Interviewer: The target is a bacterial nuclear transport factor 2 family protein, with this sequence: MSSMEAVIDAVYEVISGPKDQKRDWNRMRSLFVPGARLISVHAGKDGASEARVMSVEDYIRLAQPLMEKDGFFERESHRTVDRYGGIAQVFSTYESRHAAADAKPFQRGINSFQLLFDGHRWWVVTIYWQGEHPDLPLPKQYGG

The starting minibinder is: EEEEEELEEEVEEIAEEYLEEKGETPEEFVFNDNFVIFTSDKGNIYAFWGGKIIDEEDIWEYLQ

The predicted pose of the binder on its target:
């Protein structure tokens, strides 16, 4: 993972595939620093945000049965990047489909990447995300 | 061990009650530190997380 683009693309690639195809979870693990977090954010009933924090292994345990049953293809539609030395943050707009040929995604949102360059390669430190819904449309500045 | 087993039985009871309304029965449970995944006799997948059951269609929001 010699470029920031390559590590982000690899995250989307490793989780994507048709039903009945086991993903390369060893490749998934290789993209993240030890102790990395994957965090989903949801609106609570009172409008406050709630977070569900996962390790990479938690994510894999949750993802594997669903992705094998129905298929899952996720691609980036927009990216904004801030970099300073060995750290970067990226707002990456995602679109999710159960079949690659689906005309419309079944969900969209923003993945917020925290990335590290260690002098040799890029790593994911954290990804946290929130999905679009009627009361939270994607802004045009992020591809909405 | 006894405390862990009691918590697992409680989750199983919650799953059974929830699925009864759907005409389903829970079959296979996988217990993790942060959540429980279970399947039904109809092949549907569910997660018990933060005191709530999350239906399969909603689990996708947790997988980005």

Designer: All structures and binding outcomes here are computed predictions, not measurements.

Interviewer: The first round swaps the binder's V to D at position 30, D to E at 33 and I to L at 54. What does that do to the interaction?

Designer: It loosens the predicted interaction, so the starting design remains the reference, our best so far. Binder D30 adds a salt bridge to target R61, which valine only rested against, while the other swapped positions make no lasting contact. Elsewhere, binder W60 and E61 lose backbone hydrogen bonds to target Q107 and W129, which may outweigh the gain.

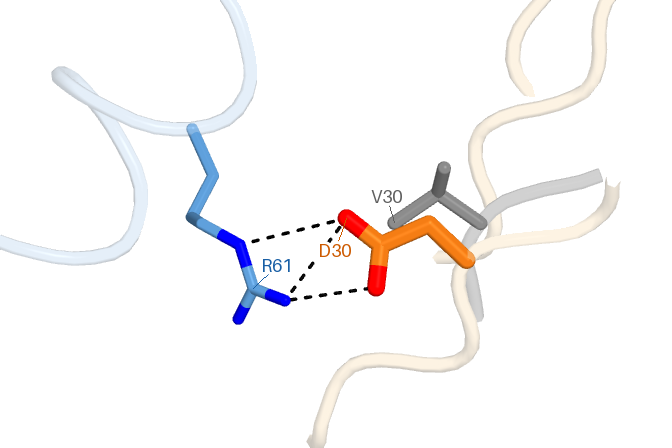
V to D at position 30 beside target R61, with the old side chain gray, the new one orange and the target blue. In every panel, a dashed line is a polar contact in that particular model; a bond that most other predictions lack is treated as absent in the text.

Interviewer: Is binding diminished with N to Q at position 44, Y to H at 62 and L to Q at 63?

Designer: Yes, greatly in the prediction, and no reliable bound arrangement emerges. In the reference, binder L63 nestles among target Y59, L62, A63 and L66. A polar glutamine plausibly suits that greasy patch poorly, though the other swaps may contribute.

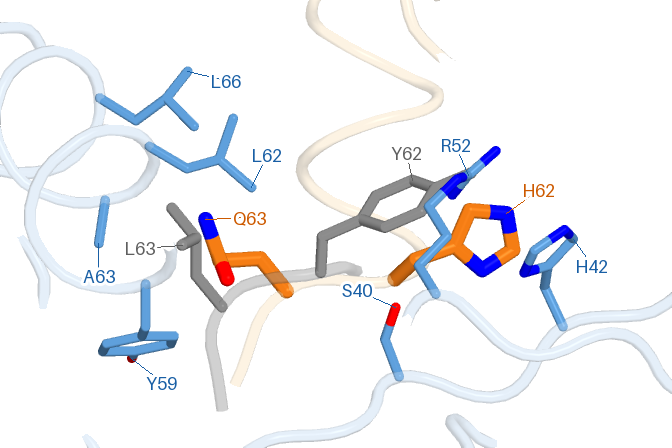
L to Q at position 63 and Y to H at 62, near target H42, R52, Y59 and L66.

Interviewer: What affinity change is expected from K to E at position 52, I to L at 54 and Y to I at 62?

Designer: An increase, and this becomes the reference. Binder K52 put a positive charge beside target R52, whereas glutamate forms a salt bridge with it. Binder Y62 lay against target H42 and R52; isoleucine fits against S40, R52 and M54, with backbone hydrogen bonds to S40 and W129. Binder L54 only grazes target R52. Both charge pairing and fit could help, but neither is isolated.

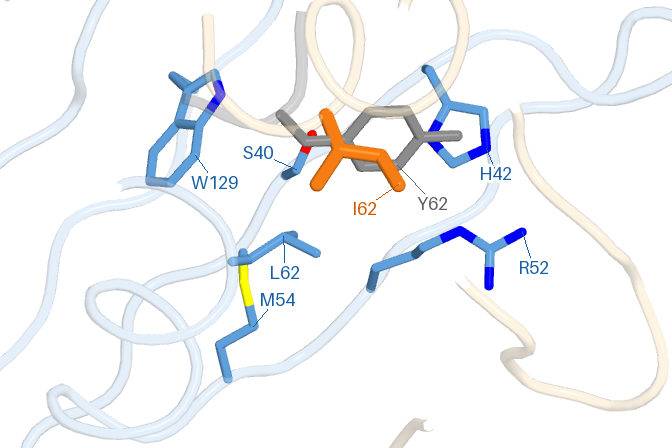
Y to I at position 62, with target S40, H42, R52, M54 and W129.

Interviewer: How does the interaction respond to F to R at position 35, I to F at 59 and I to M at 62?

Designer: It loosens sharply in the model. Binder R35 gains a salt bridge to target D58 but gives up phenylalanine's packing against R61 and L62. Binder F59 keeps isoleucine's partners, and M62 loses touch with target M54. Reduced hydrophobic contact may be the cost.

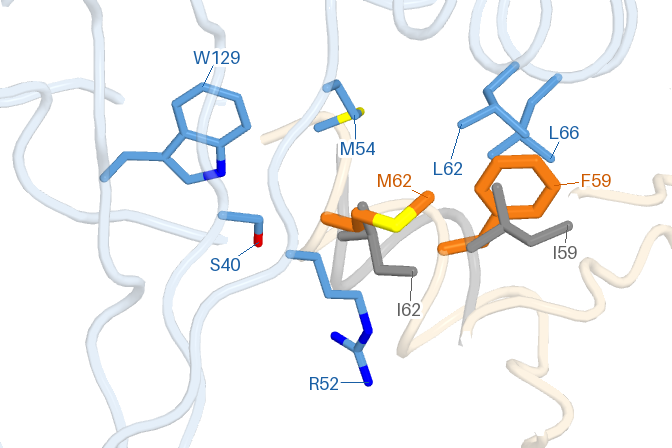
I to M at position 62 and I to F at 59, near target R52, M54, L62 and L66.

Interviewer: Does binding suffer with F to Y at position 35, E to D at 52 and E to K at 56?

Designer: Yes, predicted binding falls steeply. Binder Y35 adds hydrogen bonds to the target backbone but leaves target R61. Binder D52 keeps the salt bridge to target R52, while K56 trades a bridge with target K69 for one with D70. Those pairings look reasonable, so the lost packing against R61 and K69 may matter more.

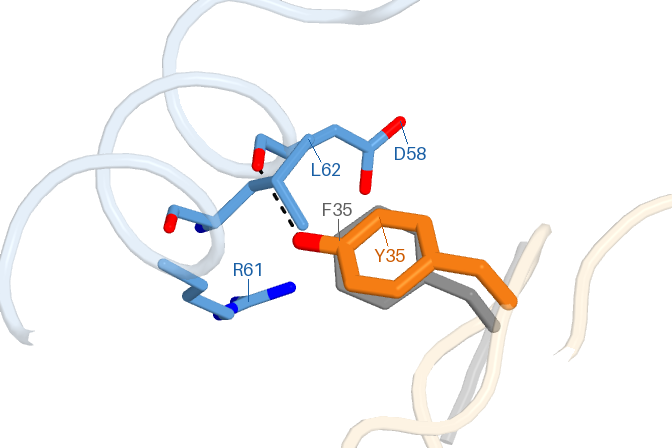
F to Y at position 35, with target D58, R61 and L62.

Interviewer: What is expected of affinity with F to W at position 35 and I to N at 45?

Designer: A decrease. Binder W35 keeps phenylalanine's neighbors and hydrogen-bonds to target D58, but binder N32 and N34 lose their bonds to that residue. Binder I45 spanned target P65, L66 and K69, while asparagine reaches only L66. Either a disturbed loop or poorer coverage of the target helix could be responsible.

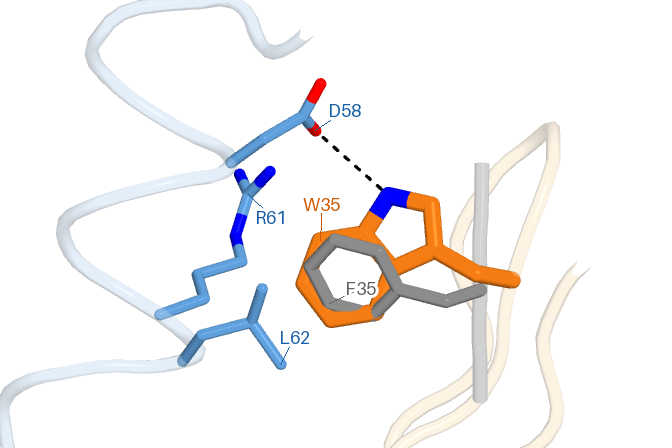
F to W at position 35, with target D58, R61 and L62.

Interviewer: What do N to D at position 34, I to A at 62 and L to I at 63 do to the interaction?

Designer: They are predicted to loosen it. Binder D34 replaces a hydrogen bond to target D58 with a like charge beside it. Binder A62 scarcely reaches the surface isoleucine covered, and I63 loses target L66. Each is a plausible cost.

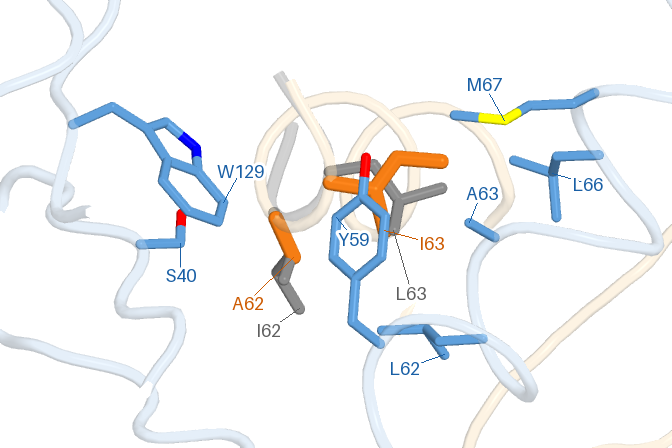
L to I at position 63 and I to A at 62, near target S40, Y59, L66 and W129.

Interviewer: Is binding diminished by N to T at position 32 and N to L at 34?

Designer: No, the prediction is enhanced binding, and both swaps enter the reference. The asparagines hydrogen-bonded to target D58. Now binder T32 keeps contact with target R61, while L34 lies against target M54 as well as D58. Covering a methionine may be worth more than hydrogen bonds that water can also supply, though threonine could share the credit.

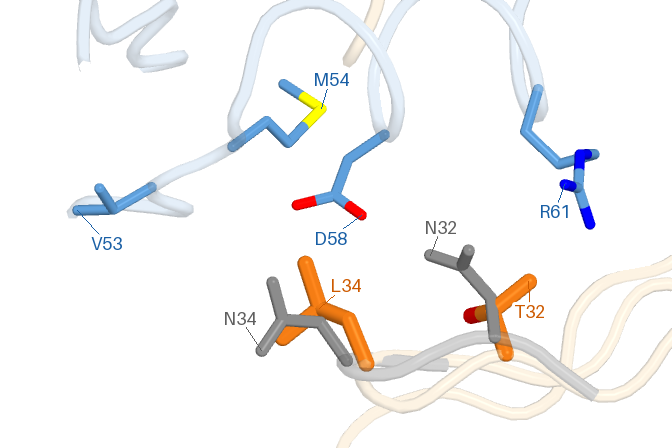
N to L at position 34 and N to T at 32, near target M54, D58 and R61.

Interviewer: How should affinity change with F to Y at position 31, I to V at 37 and E to G at 52?

Designer: A decrease is predicted. Binder residue 31 has no stable target contact either way, and V37 shifts from target R61 to L62. Binder E52 only brushes target R52 in this reference, and glycine loses even that. Its flexibility might also destabilize the binder strand it occupies.

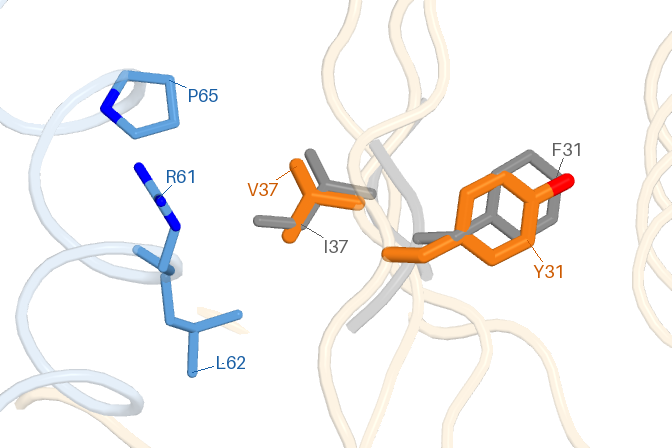
I to V at position 37 and F to Y at 31, with target R61, L62 and P65.

Interviewer: What happens to the interaction with G to L at position 43, I to L at 45 and L to R at 63?

Designer: It is modelled as far looser, with no trustworthy placement of the binder. In the reference, binder G43 makes a backbone hydrogen bond to target K69, and I45 and L63 cover hydrophobic parts of the target helix. Burying arginine there is probably costly, but this round cannot separate the swaps.

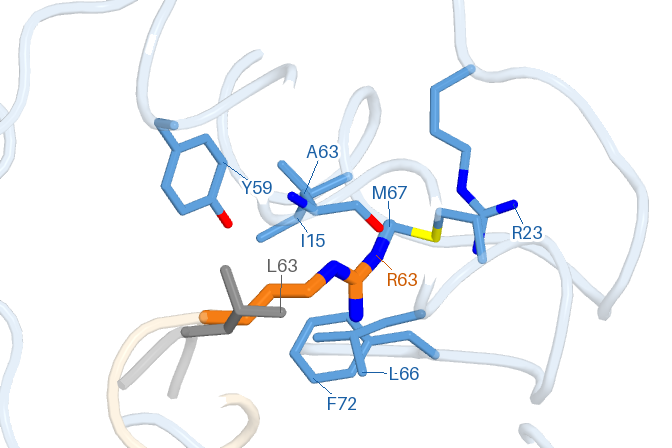
L to R at position 63, with target Y59, A63, L66, M67 and F72.

Interviewer: Is binding reduced with V to D at position 30 and I to V at 37?

Designer: Yes, by a large predicted margin. Binder D30 loses valine's faint contact with target R61 and forms no salt bridge this time, while V37 touches target R61 and L62. Nearby, binder L34 comes away from target M54 and D58, which suggests that the loop is unsettled.

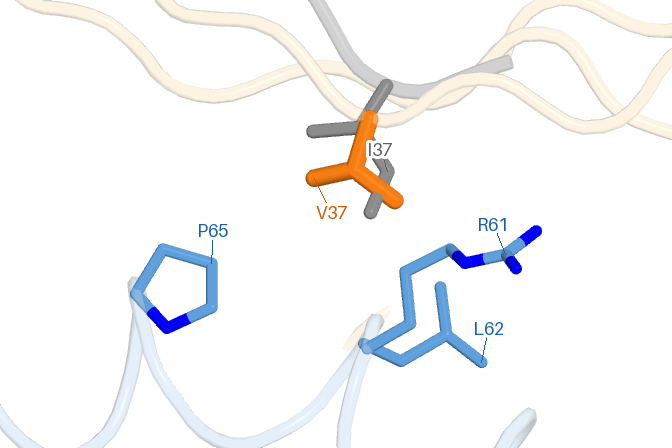
I to V at position 37, with target R61, L62 and P65.

Interviewer: What is the expected affinity change for E to K at position 13 with V to D at 30?

Designer: A large decrease, without a dependable model of the complex. Binder E13 had no lasting target contact and V30 very little, so the contacts don't explain it. Aspartate at 30 recurs in losing variants, though always with other swaps.

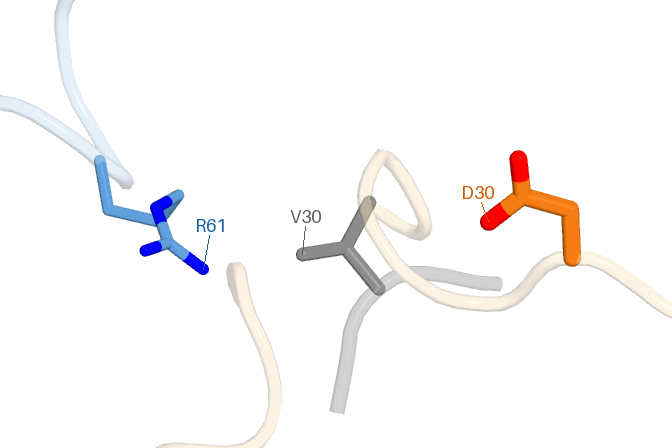
V to D at position 30 near target R61, with the variant laid onto the earlier design's pose.

Interviewer: Tell me what L to D at position 34, A to L at 47 and I to E at 62 do to the interaction.

Designer: They greatly loosen the computed interaction. Binder L47 gains contact with target L62, and E62 forms a salt bridge with target R52. However, neither D34 nor E62 retains contact with target M54, and D34 sits near the negative target D58. Repulsion and lost hydrophobic cover probably outweigh the gains.

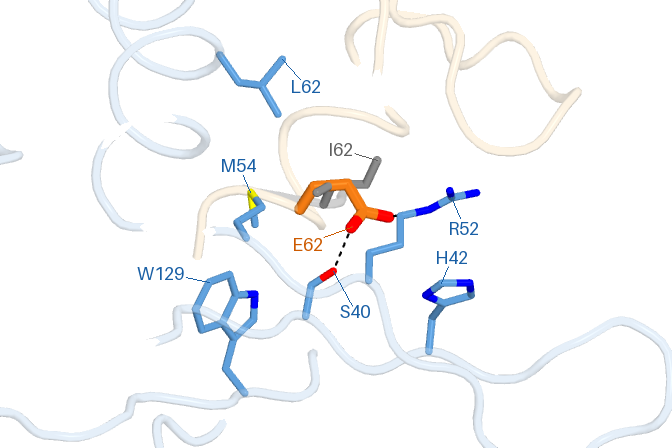
I to E at position 62, with target S40, R52, M54 and W129.

Interviewer: Is binding diminished with V to I at position 11 and L to D at 34?

Designer: Yes, it is predicted to weaken. Binder residue 11 makes no stable contact before or after. Binder D34 again abandons target M54 and brings a like charge to D58, making it the likelier cause.

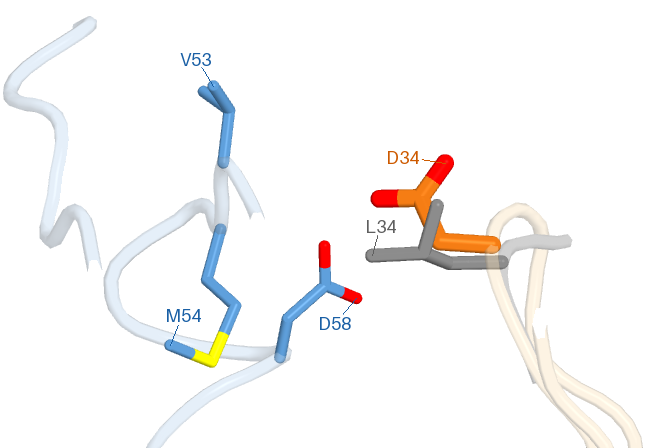
L to D at position 34, with target V53, M54 and D58.

Interviewer: What is expected for affinity with L to N at position 34, D to V at 55 and I to E at 62?

Designer: A steep drop. Binder N34 hydrogen-bonds to target D58 and binder E62 pairs with target R52, yet both lose target M54, and the backbone bond from 62 to target W129 disappears. Polar contacts seem a poor substitute here. Binder residue 55 has no steady target partner either way.

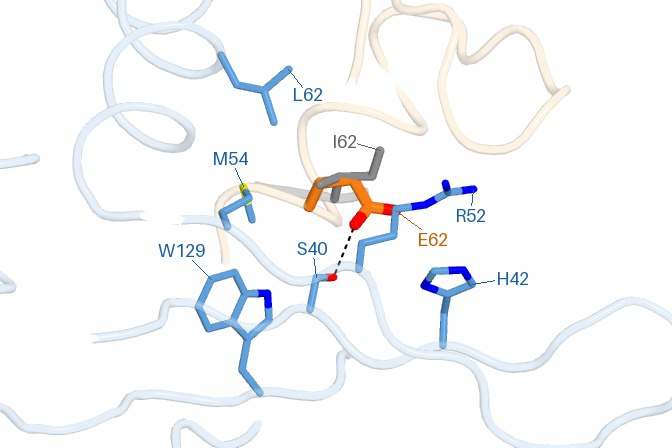
I to E at position 62, shown with target S40, H42, R52 and M54.

Interviewer: How does the interaction fare with F to H at position 35 and L to N at 63?

Designer: It loosens drastically in the prediction, leaving no credible binding pose. Binder F35 and L63 both pressed against target L62 and its neighbors. Making both more polar probably removes much of the hydrophobic grip on that helix.

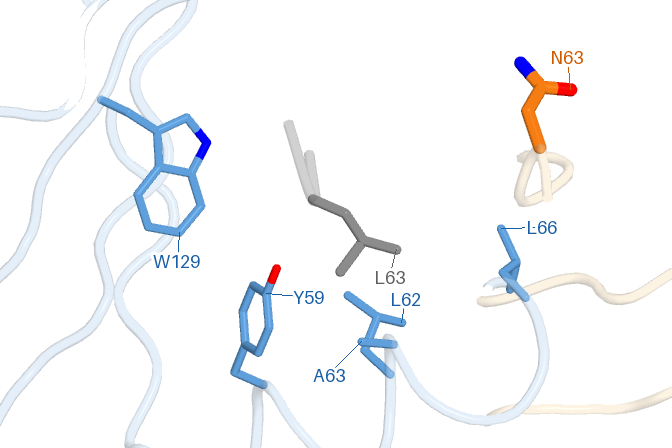
L to N at position 63 near target Y59, L62, A63 and L66, with the variant laid onto the earlier design's pose.

Interviewer: Is binding diminished with just L to N at position 34 and I to E at 62?

Designer: Yes, predicted binding declines. Again these residues trade contact with target M54 for polar bonds to D58 and R52. The loss is smaller than when D to V at position 55 came along, suggesting that swap carries its own cost, which direct contacts don't explain.

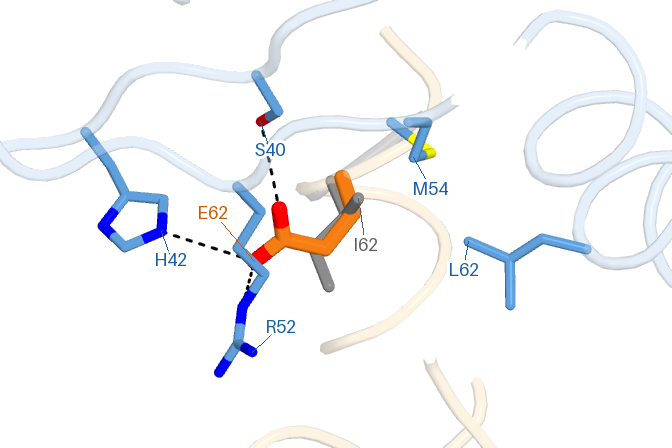
I to E at position 62, beside target S40, H42, R52, M54 and L62.

Interviewer: What affinity change is expected from E to S at position 1, L to R at 7 and E to R at 12?

Designer: An increase, so this becomes the reference. These positions, at the binder's tip and in its first helix, make no lasting target contact before or after. Binder I37 regains target L62, but the contacts offer little explanation. The swaps make a very acidic binder less negative, which might help.

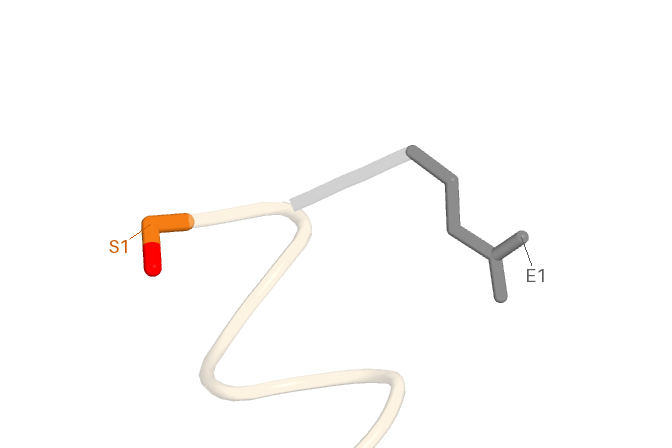
E to S at position 1, with the old binder laid onto the new pose and no target residue close enough to draw.

Interviewer: Which design is best overall?

Designer: That one, with far better predicted binding than the start and a confidently modelled interface. It carries forward S1, R7, R12, T32, L34, E52, L54 and I62: SEEEEEREEEVREIAEEYLEEKGETPEEFVFTDLFVIFTSDKGNIYAFWGGEILDEEDIWEILQ

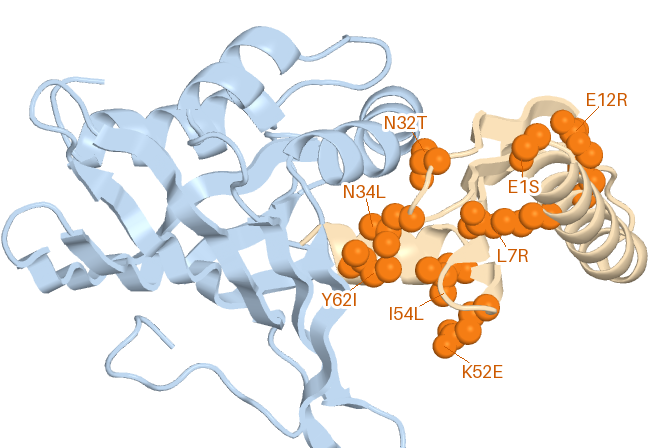
The final complex, with the target pale blue, the binder pale orange and side chains that differ from the start as orange spheres.

Interviewer: So what does this target want from a binder?

Designer: The predictions favor hydrophobic cover along the target helix from D58 to K69, supplied by binder F35, I37, I45, I59, W60 and L63. Around target M54 and R52, they favor leucine at binder position 34 and isoleucine at 62, alongside binder W49. Polar contacts complete the fit: binder E52 and E56 pair with target R52 and K69, and backbone hydrogen bonds tie the binder's end to target S40, W129, Y59 and Y94.

They disfavor polar residues at binder position 63, replacing F35, aspartate at 30 or 34, and alanine or glutamate at 62. Because swaps come in groups, these preferences are inferred, but an added salt bridge or hydrogen bond repeatedly fails to rescue predicted binding when hydrophobic contact is lost.